Nanobody variants against a DUF6572 domain-containing protein from Pasteurella atlantica

Target sequence: MNKNNIVIDFIATNAKTKRTILVILYDLEFDGKNEYLIFLQDKLNSYLHIIETKEIQKYYENTKNNRGYEIRIVFKYMPNEECIKFLDLVKDFLKNEDIEFSYEVFS

Starting nanobody sequence: EVQLVESGGGQVETGGSLRLSCQASGSISSISAIAWFRQRPGKEREFVATIDWVTGGTTYGSSVKGRFTISRDNAKSTVYLQMNSLKPEDTAVYYCYALPSRGSSWGQGTQVTVSS

Folding the sequences together gives this model.
């Protein structure tokens, strides 16, 4: 382990399924600008990249024996309708990759 | 559902130490991980440290590695954050976070103030 520039906000093991959970903590509030979705897309693509290349196993040794992956987004603020439509498309895409996907809002 | 109770925040001089506690209750058998995050004034919430409840593995944010230690006491269902060599930049509200199977839980936060 040698780099602290990994873009994963939070990583854990699902106690029930033993899948590795990669969490995106998303604190931005929608302000009418396109950057809101662009930043979220960039985070998702970064997570997918390290899953697909298996780079996650180099940096997070506990993932070597996992039973798959899950990506979870934790929003500070409720996402707008456009974001929700985007998230639905992401969920459909990820099901073909055997990656579970969900989101929740901080309460 | 998991409930979190944070304690241990306060004011300390530069170079000092504090230990934060986060006690979990409720559906604690479902916990996957417990983590500490912090939010400095005007900044985004920042990852500090996590302990994977399943594996015992720990991970630290780069700004605290070597100075902070996360640990757990399974008998008390409590996670600790030992903060040593504190700096003014460590001044923040520190949040405990649990990742249960039905979403996430956050504590209400505890203020840490490091004076020069």
């Amino acid at each position: 382990m040698n780099k602290n520039n990994i873009v994963i906000d939070f990583i854990a093991t699902n106690a029930k399924t033993k899948r590795t959970i990669l969490v995106i903590l998303y604190d931005l509030e929608f302000d009418g600008k396109n950057e809101y979705l662009i930043f979220l897309q960039d985070k998702l693509n970064s997570y997918l990249h390290i899953i697909e290349t298996k780079e996650i196993q180099k940096y997070y040794e506990n993932t070597k024996n996992n039973r798959g992956y899950e990506i979870r987004i934790v929003f500070k603020y409720m996402p707008n309708e456009e974001c929700i439509k985007f998230l639905d498309l992401v969920k459909d895409f990820l099901k073909n990759e055997d990656i579970e996907f969900s989101y929740e809002v901080f309460s | 559902e998991v409930q979190l109770v944070e304690s241990g925040g306060g004011q300390v001089e530069t170079g000092g130490s504090l230990r934060l506690s986060c006690q979990a209750s409720g559906s604690i058998s479902s916990i996957s991980a417990i983590a500490w995050f912090r939010q400095r004034p005007g900044k985004e919430r920042e990852f500090v440290a996590t302990i994977d409840w399943v594996t015992g593995g720990t991970t630290y944010g780069s700004s605290v590695k070597g100075r902070f230690t996360i640990s757990r006491d399974n008998a008390k269902s409590t996670v600790y954050l030992q903060m040593n060599s504190l700096k003014p930049e460590d001044t923040a509200v520190y949040y405990c976070y649990a990742l249960p199977s039905r979403g996430s839980s956050w504590g209400q936060g505890t203020q840490v103030t490091v004076s020069s």

The site spans target strands bearing Phe10, Asn14, Ile21, Leu25, Arg72 and Glu104, with loop residues such as Ala15, Lys16 and Phe106. At the start, the binder's Ala33, Ala35, Phe37, Thr50, Tyr97 and Leu99 surround target Phe10. CDR1 and CDR2 meet the target's Thr13 to Ala15 stretch, CDR3 hydrogen bonds to Arg72 and Glu104, and framework Trp106 rests against Leu25 and Phe106. Numbering is sequential along each chain, with no antibody scheme applied.

All structures and binding effects described here are computed, not measured. Each variant is built on, and compared with, the best design so far, called the baseline. Edits always refer to the binder.

S32I+S104G is predicted to be deleterious. In the baseline, CDR1 Ser32 hydrogen bonds to the target backbone at Thr13 and Ala15, and CDR3 Ser104 bonds to target Glu104. The variant cannot be placed reliably on the target. Neither isoleucine nor glycine has a hydroxyl, so lost polar anchoring is a plausible cause, though the two edits cannot be separated.

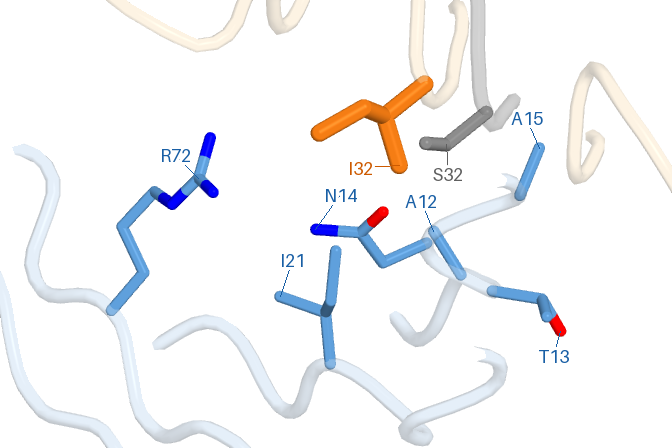
S32I near target Thr13, Asn14 and Ala15, with the old side chain in gray, the new one in orange and target residues in blue. In every panel, a dashed line is a polar contact in that particular model; a bond that most other predictions lack is treated as absent in the text.

G57W+T59I leaves computed binding about the same. These CDR2 positions originally just graze target Asn62 and Tyr60, respectively. Ile59 now lies against the Tyr60 ring, while Trp57 finds no lasting partner. Further contacts appear with target Asp27, Val74 and Phe106, but bring no net benefit, and the baseline stays.

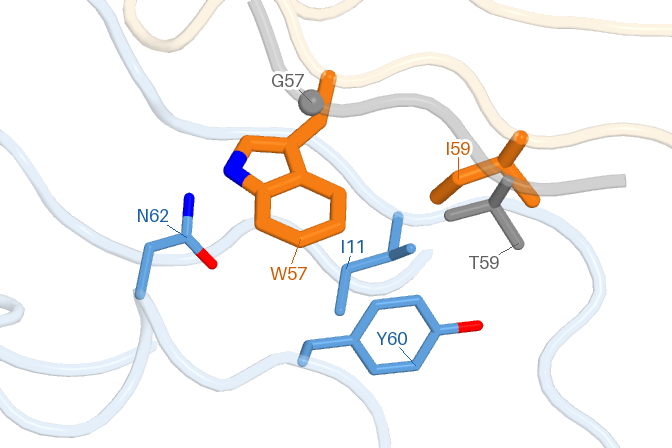
G57W+T59I with target Ile11, Tyr60 and Asn62.

With T55S+P100F, computed binding goes up sharply. CDR2 Thr55 touches and hydrogen bonds to target Asn62, whereas Ser55 has no stable contact. In CDR3, Phe100 keeps proline's backbone bond to target Arg72 and adds no side-chain contact. Elsewhere, binder Ser101 gains a bond to Asn14, Ser32 meets Ala15 and Trp106 meets Val74, while Asp52 loses its bond to Thr13. The loops may settle differently, but the contacts at the edited positions do not explain the gain. Both edits enter the baseline.

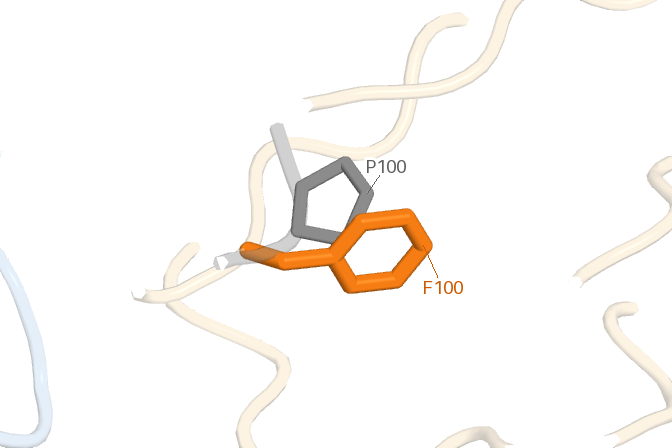
P100F, with no target residue near enough to be drawn.

T50W+F100Y is much less likely to bind, by the model. CDR2 Trp50 retains threonine's contact with target Phe10 and extends to Ile11, and Tyr100 preserves the backbone bond to Arg72. Binder Ser32 loses its packing against Ala15, although new bonds form to target Thr13 and Tyr60. Tryptophan may be too bulky beside Phe10, but the added hydroxyl at 100 could also be responsible. Neither edit is kept.

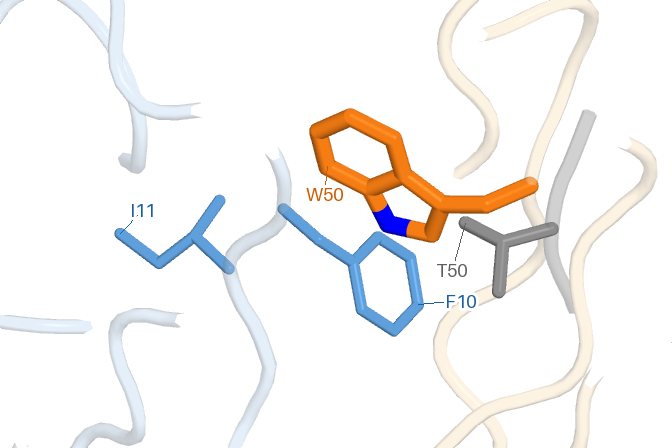
T50W beside target Phe10 and Ile11.

S104A lowers computed binding and is dropped. Binder Ser104 holds target Glu104 through both backbone and side chain, and alanine keeps only the backbone bond. Binder Asp52 regains its bond to Thr13, while Ser32 loses its packing against Ala15. A hydroxyl is a good donor to a carboxylate, and since alanine removes just that group, the side-chain bond probably matters.

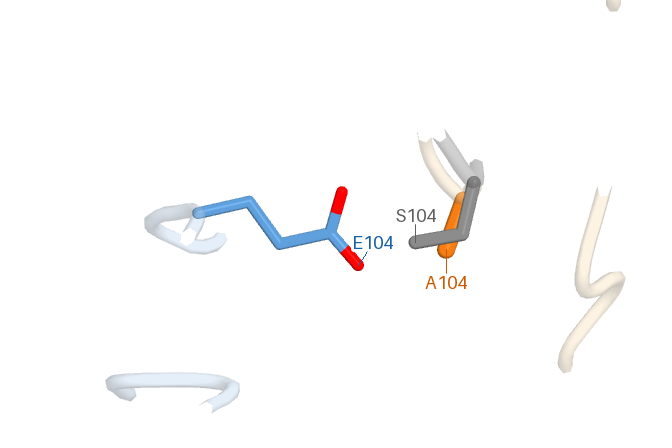
S104A facing target Glu104.

L99V is predicted to be beneficial. In CDR3, Leu99 touches target Phe10, Ile21 and Arg72, while the shorter valine touches only Phe10. Binder Ser32 also loses its packing against Ala15, so added contact cannot explain the gain. A compact, beta-branched side chain may sit more easily here and favor an extended backbone. Val99 joins the baseline.

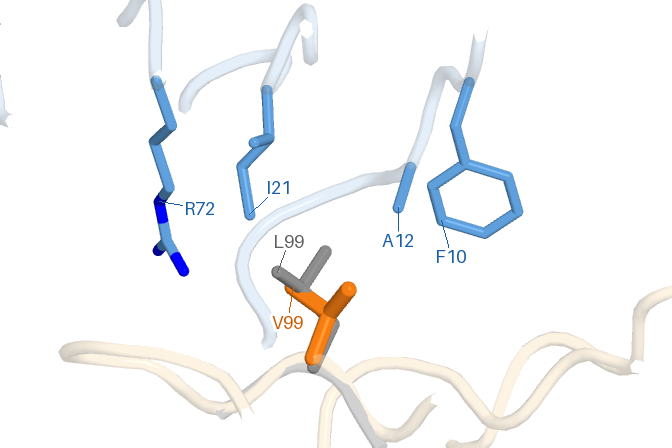
L99V among target Phe10, Ala12, Ile21 and Arg72.

Computed binding falls steeply with G103P, which is discarded. CDR3 Gly103 makes a backbone hydrogen bond to target Arg72, and with proline there the model finds no dependable binding position. Proline adds bulk, lacks an amide hydrogen and restricts backbone angles, any of which could disturb a loop shape that relies on glycine.

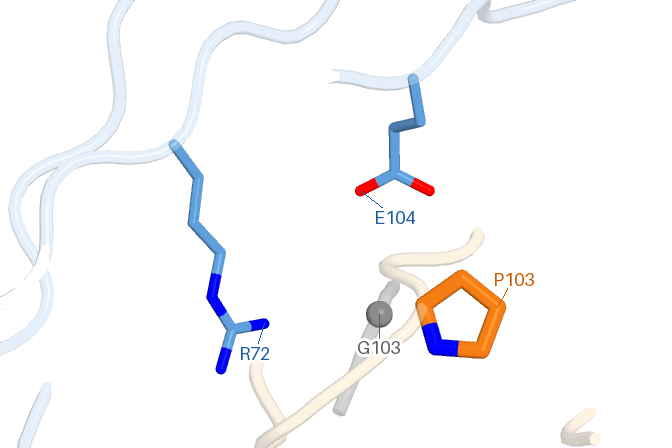
G103P laid onto the earlier design's pose, near target Arg72 and Glu104.

S32L is predicted to be strongly deleterious. Leucine still touches target Asn14 but cannot make serine's hydrogen bond to the Ala15 backbone. Binder Ser101 also loses a bond to Asn14 and its contact with Lys16. This suggests that a small polar residue at 32 helps seat both CDR1 and CDR3, consistent with S32I+S104G. Ser32 stays.

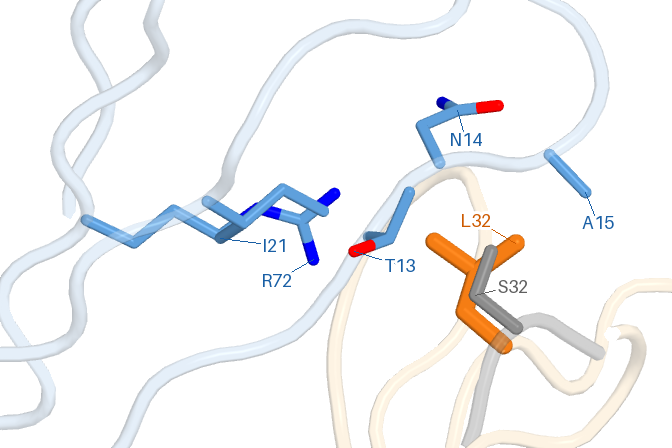
S32L beside target Thr13, Asn14 and Ala15.

S101Q+R102W is predicted to be neutral, so the baseline is unchanged. Gln101 keeps the backbone bonds to target Asn14 and Arg72 and the contact with Lys16, but loses serine's side-chain bond to Asn14. Trp102, like arginine before it, only brushes target Arg72. This part of CDR3 appears to bind mainly through its backbone, leaving latitude in the side chains.

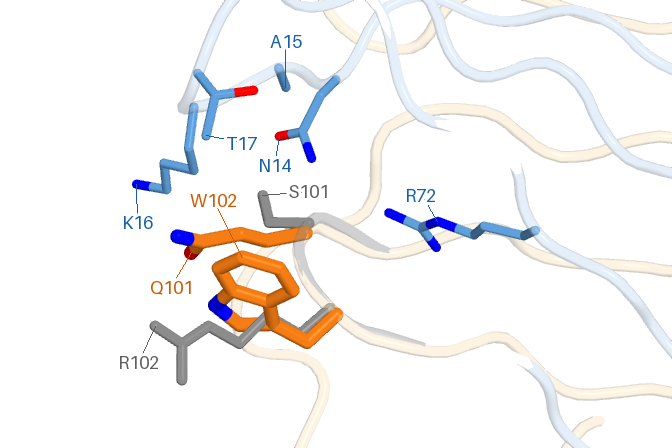
S101Q+R102W with target Asn14, Lys16 and Arg72.

Y97W+V99Y makes binding far less likely, by the model. Both CDR3 positions touch target Phe10 before and after. Trp97 also reaches Phe106, and Tyr99 lies against Arg72 and bonds to Glu104. However, the whole binder shifts: it gains contacts with target Ala12 and Leu25, but its Phe37 leaves Phe10, and Ser32 and the Ser101 backbone lose hold of Asn14. The larger rings probably crowd the space around Phe10, and neither is kept.

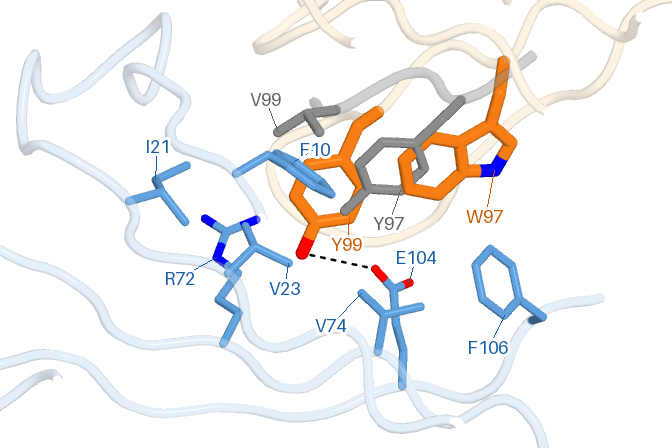
Y97W+V99Y with target Phe10, Arg72, Glu104 and Phe106.

V99L+S101T makes little difference to computed binding, and the baseline holds. Leu99 again reaches past target Phe10 to Ile21 and Arg72. Thr101 keeps the backbone bonds and the Lys16 contact, but rests against Asn14 instead of bonding through its side chain. Given the earlier preference for valine at 99, threonine may be offsetting a cost from leucine, though it is not tested alone.

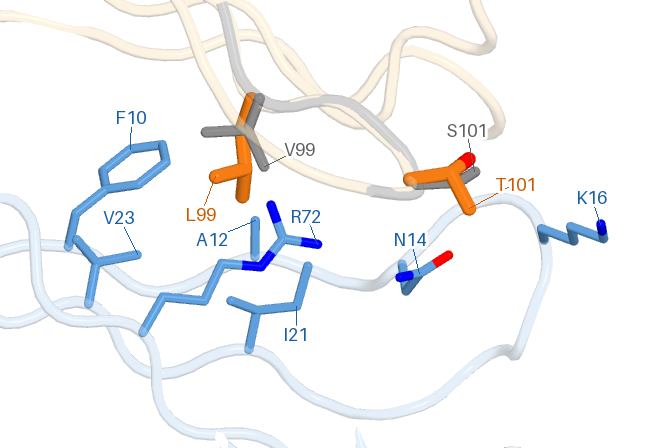
V99L+S101T with target Phe10, Asn14, Lys16, Ile21 and Arg72.

With G103A, computed binding goes down. Alanine preserves glycine's backbone bond to target Arg72, but nearby binder Ser101 loses a hydrogen bond to Asn14. Since even a methyl group carries a cost, the loop probably needs glycine's small size or backbone freedom, as G103P also suggests. Gly103 stays.

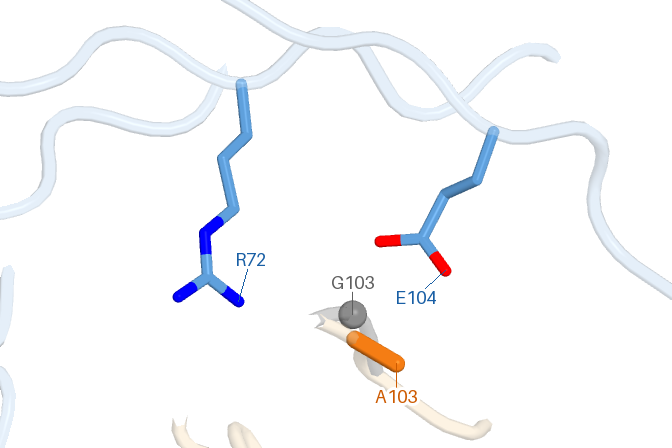
G103A near target Arg72 and Glu104.

G103Y+S104Y is predicted to be highly deleterious and is set aside. Gly103 and Ser104 tie CDR3 to target Arg72 and Glu104, and with tyrosines in their place no reliable complex emerges. The rings are probably too large for such a close approach, and tyrosine's hydroxyl sits too far out to stand in for serine's.

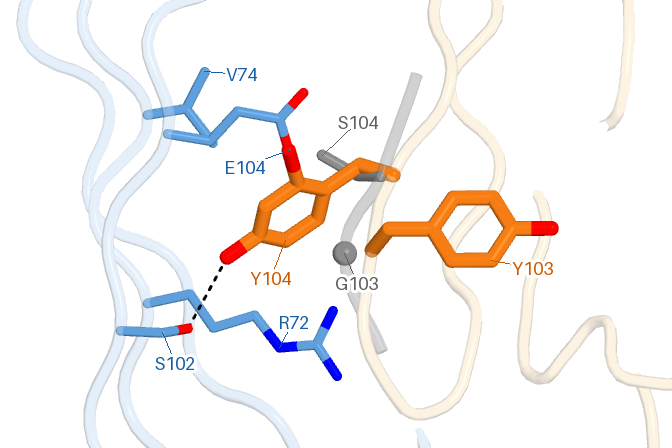
G103Y+S104Y with target Arg72, Val74, Ser102 and Glu104.

I34M+S101V is more likely to bind, by the model. Position 34 in CDR1 has no persistent target contact as either residue. Val101 keeps the backbone bonds to target Asn14 and Arg72 and the contact with Lys16, and trades serine's side-chain bond to Asn14 for contact with Ala15. Valine plausibly suits the Ala15 methyl and the hydrocarbon stretch of Lys16, although Met34 could contribute from within the nanobody. Both edits pass into the baseline.

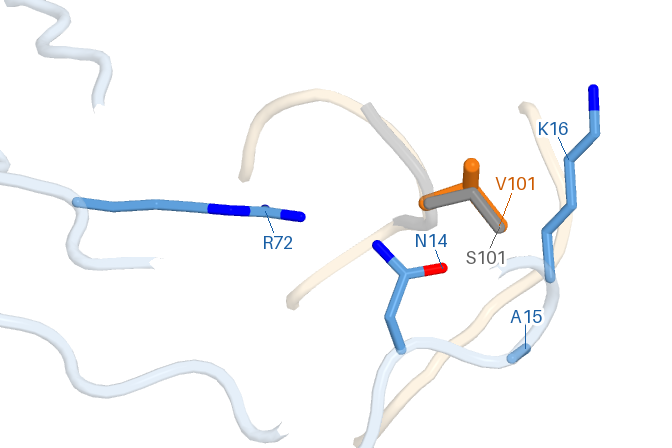
S101V with target Asn14, Ala15, Lys16 and Arg72.

V54D+V99Y sends computed binding sharply down. CDR2 Val54 lies against target Ala15 and Val99 against Phe10, whereas the variant has no trustworthy placement. Aspartate puts a charge at a nonpolar contact, and tyrosine may again crowd Phe10. Either could account for the loss, and both valines remain.

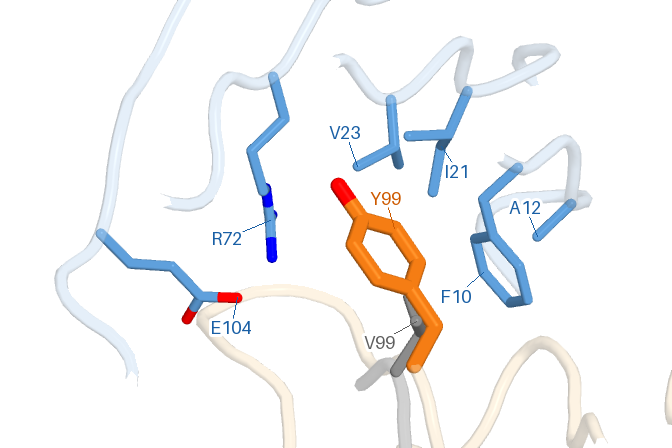
V99Y with target Phe10, Ile21, Val23 and Arg72.

V99L+F100L is predicted to be markedly deleterious, and is not adopted. Leu99 extends from target Phe10 to Ile21, Val23 and Arg72, and Leu100 keeps the backbone bond to Arg72. Binder Asp52 gains a bond to Tyr60, but framework Phe47 loses Met1 and Trp106 loses Leu25. Leucine at 99 costs less in other variants, which hints that Phe100 matters, perhaps by supporting the loop's shape, though no variant changes it alone.

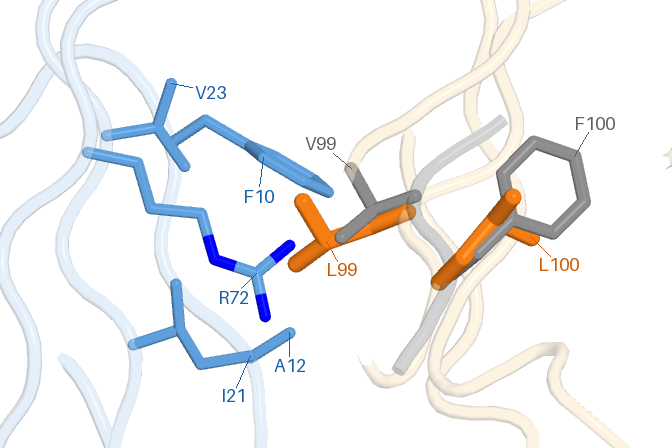
V99L+F100L with target Phe10, Ile21, Val23 and Arg72.

The best design overall carries I34M+T55S+L99V+P100F+S101V. It is predicted to bind far better than the starting nanobody, and its interface is modelled with confidence.

Final nanobody sequence: EVQLVESGGGQVETGGSLRLSCQASGSISSISAMAWFRQRPGKEREFVATIDWVSGGTTYGSSVKGRFTISRDNAKSTVYLQMNSLKPEDTAVYYCYAVFVRGSSWGQGTQVTVSS

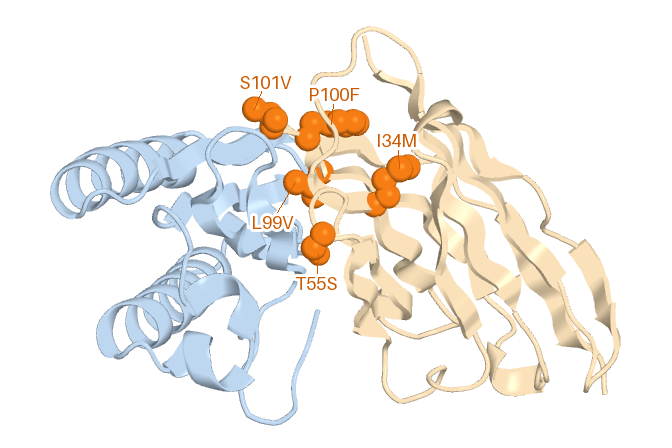
The whole final complex, with the target in pale blue, the binder in pale orange and side chains that differ from the start as orange spheres.

The predictions favor a snug, largely nonpolar cradle for target Phe10, formed by binder Ala33, Ala35, Phe37, Phe47, Thr50, Tyr97 and Val99. Around it, binder Phe37 and Trp106 cover Leu25, Trp106 meets Phe106, and Phe47 and Thr59 meet Met1. Compact valine is preferred at 99, and the best design also uses valines at 54 and 101 against target Ala15.

On the polar side, the predictions favor serine at 32 for the target's Ala15 backbone and serine at 104 for Glu104. The CDR3 backbone at 100, 101 and 103 bonds to target Arg72, with 101 also holding Asn14. Position 103 does best as glycine, and Phe100 appears worth keeping, though its edits always come paired. Positions 57, 59, 101 and 102 look more tolerant.

The predictions argue against removing the hydroxyl at 32 or 104 and against any side chain at 103. On the weaker evidence of paired edits, they also disfavor larger aromatics at 50, 97 or 99 and a negative charge at 54. At this site, extra contact alone is a poor guide to computed binding.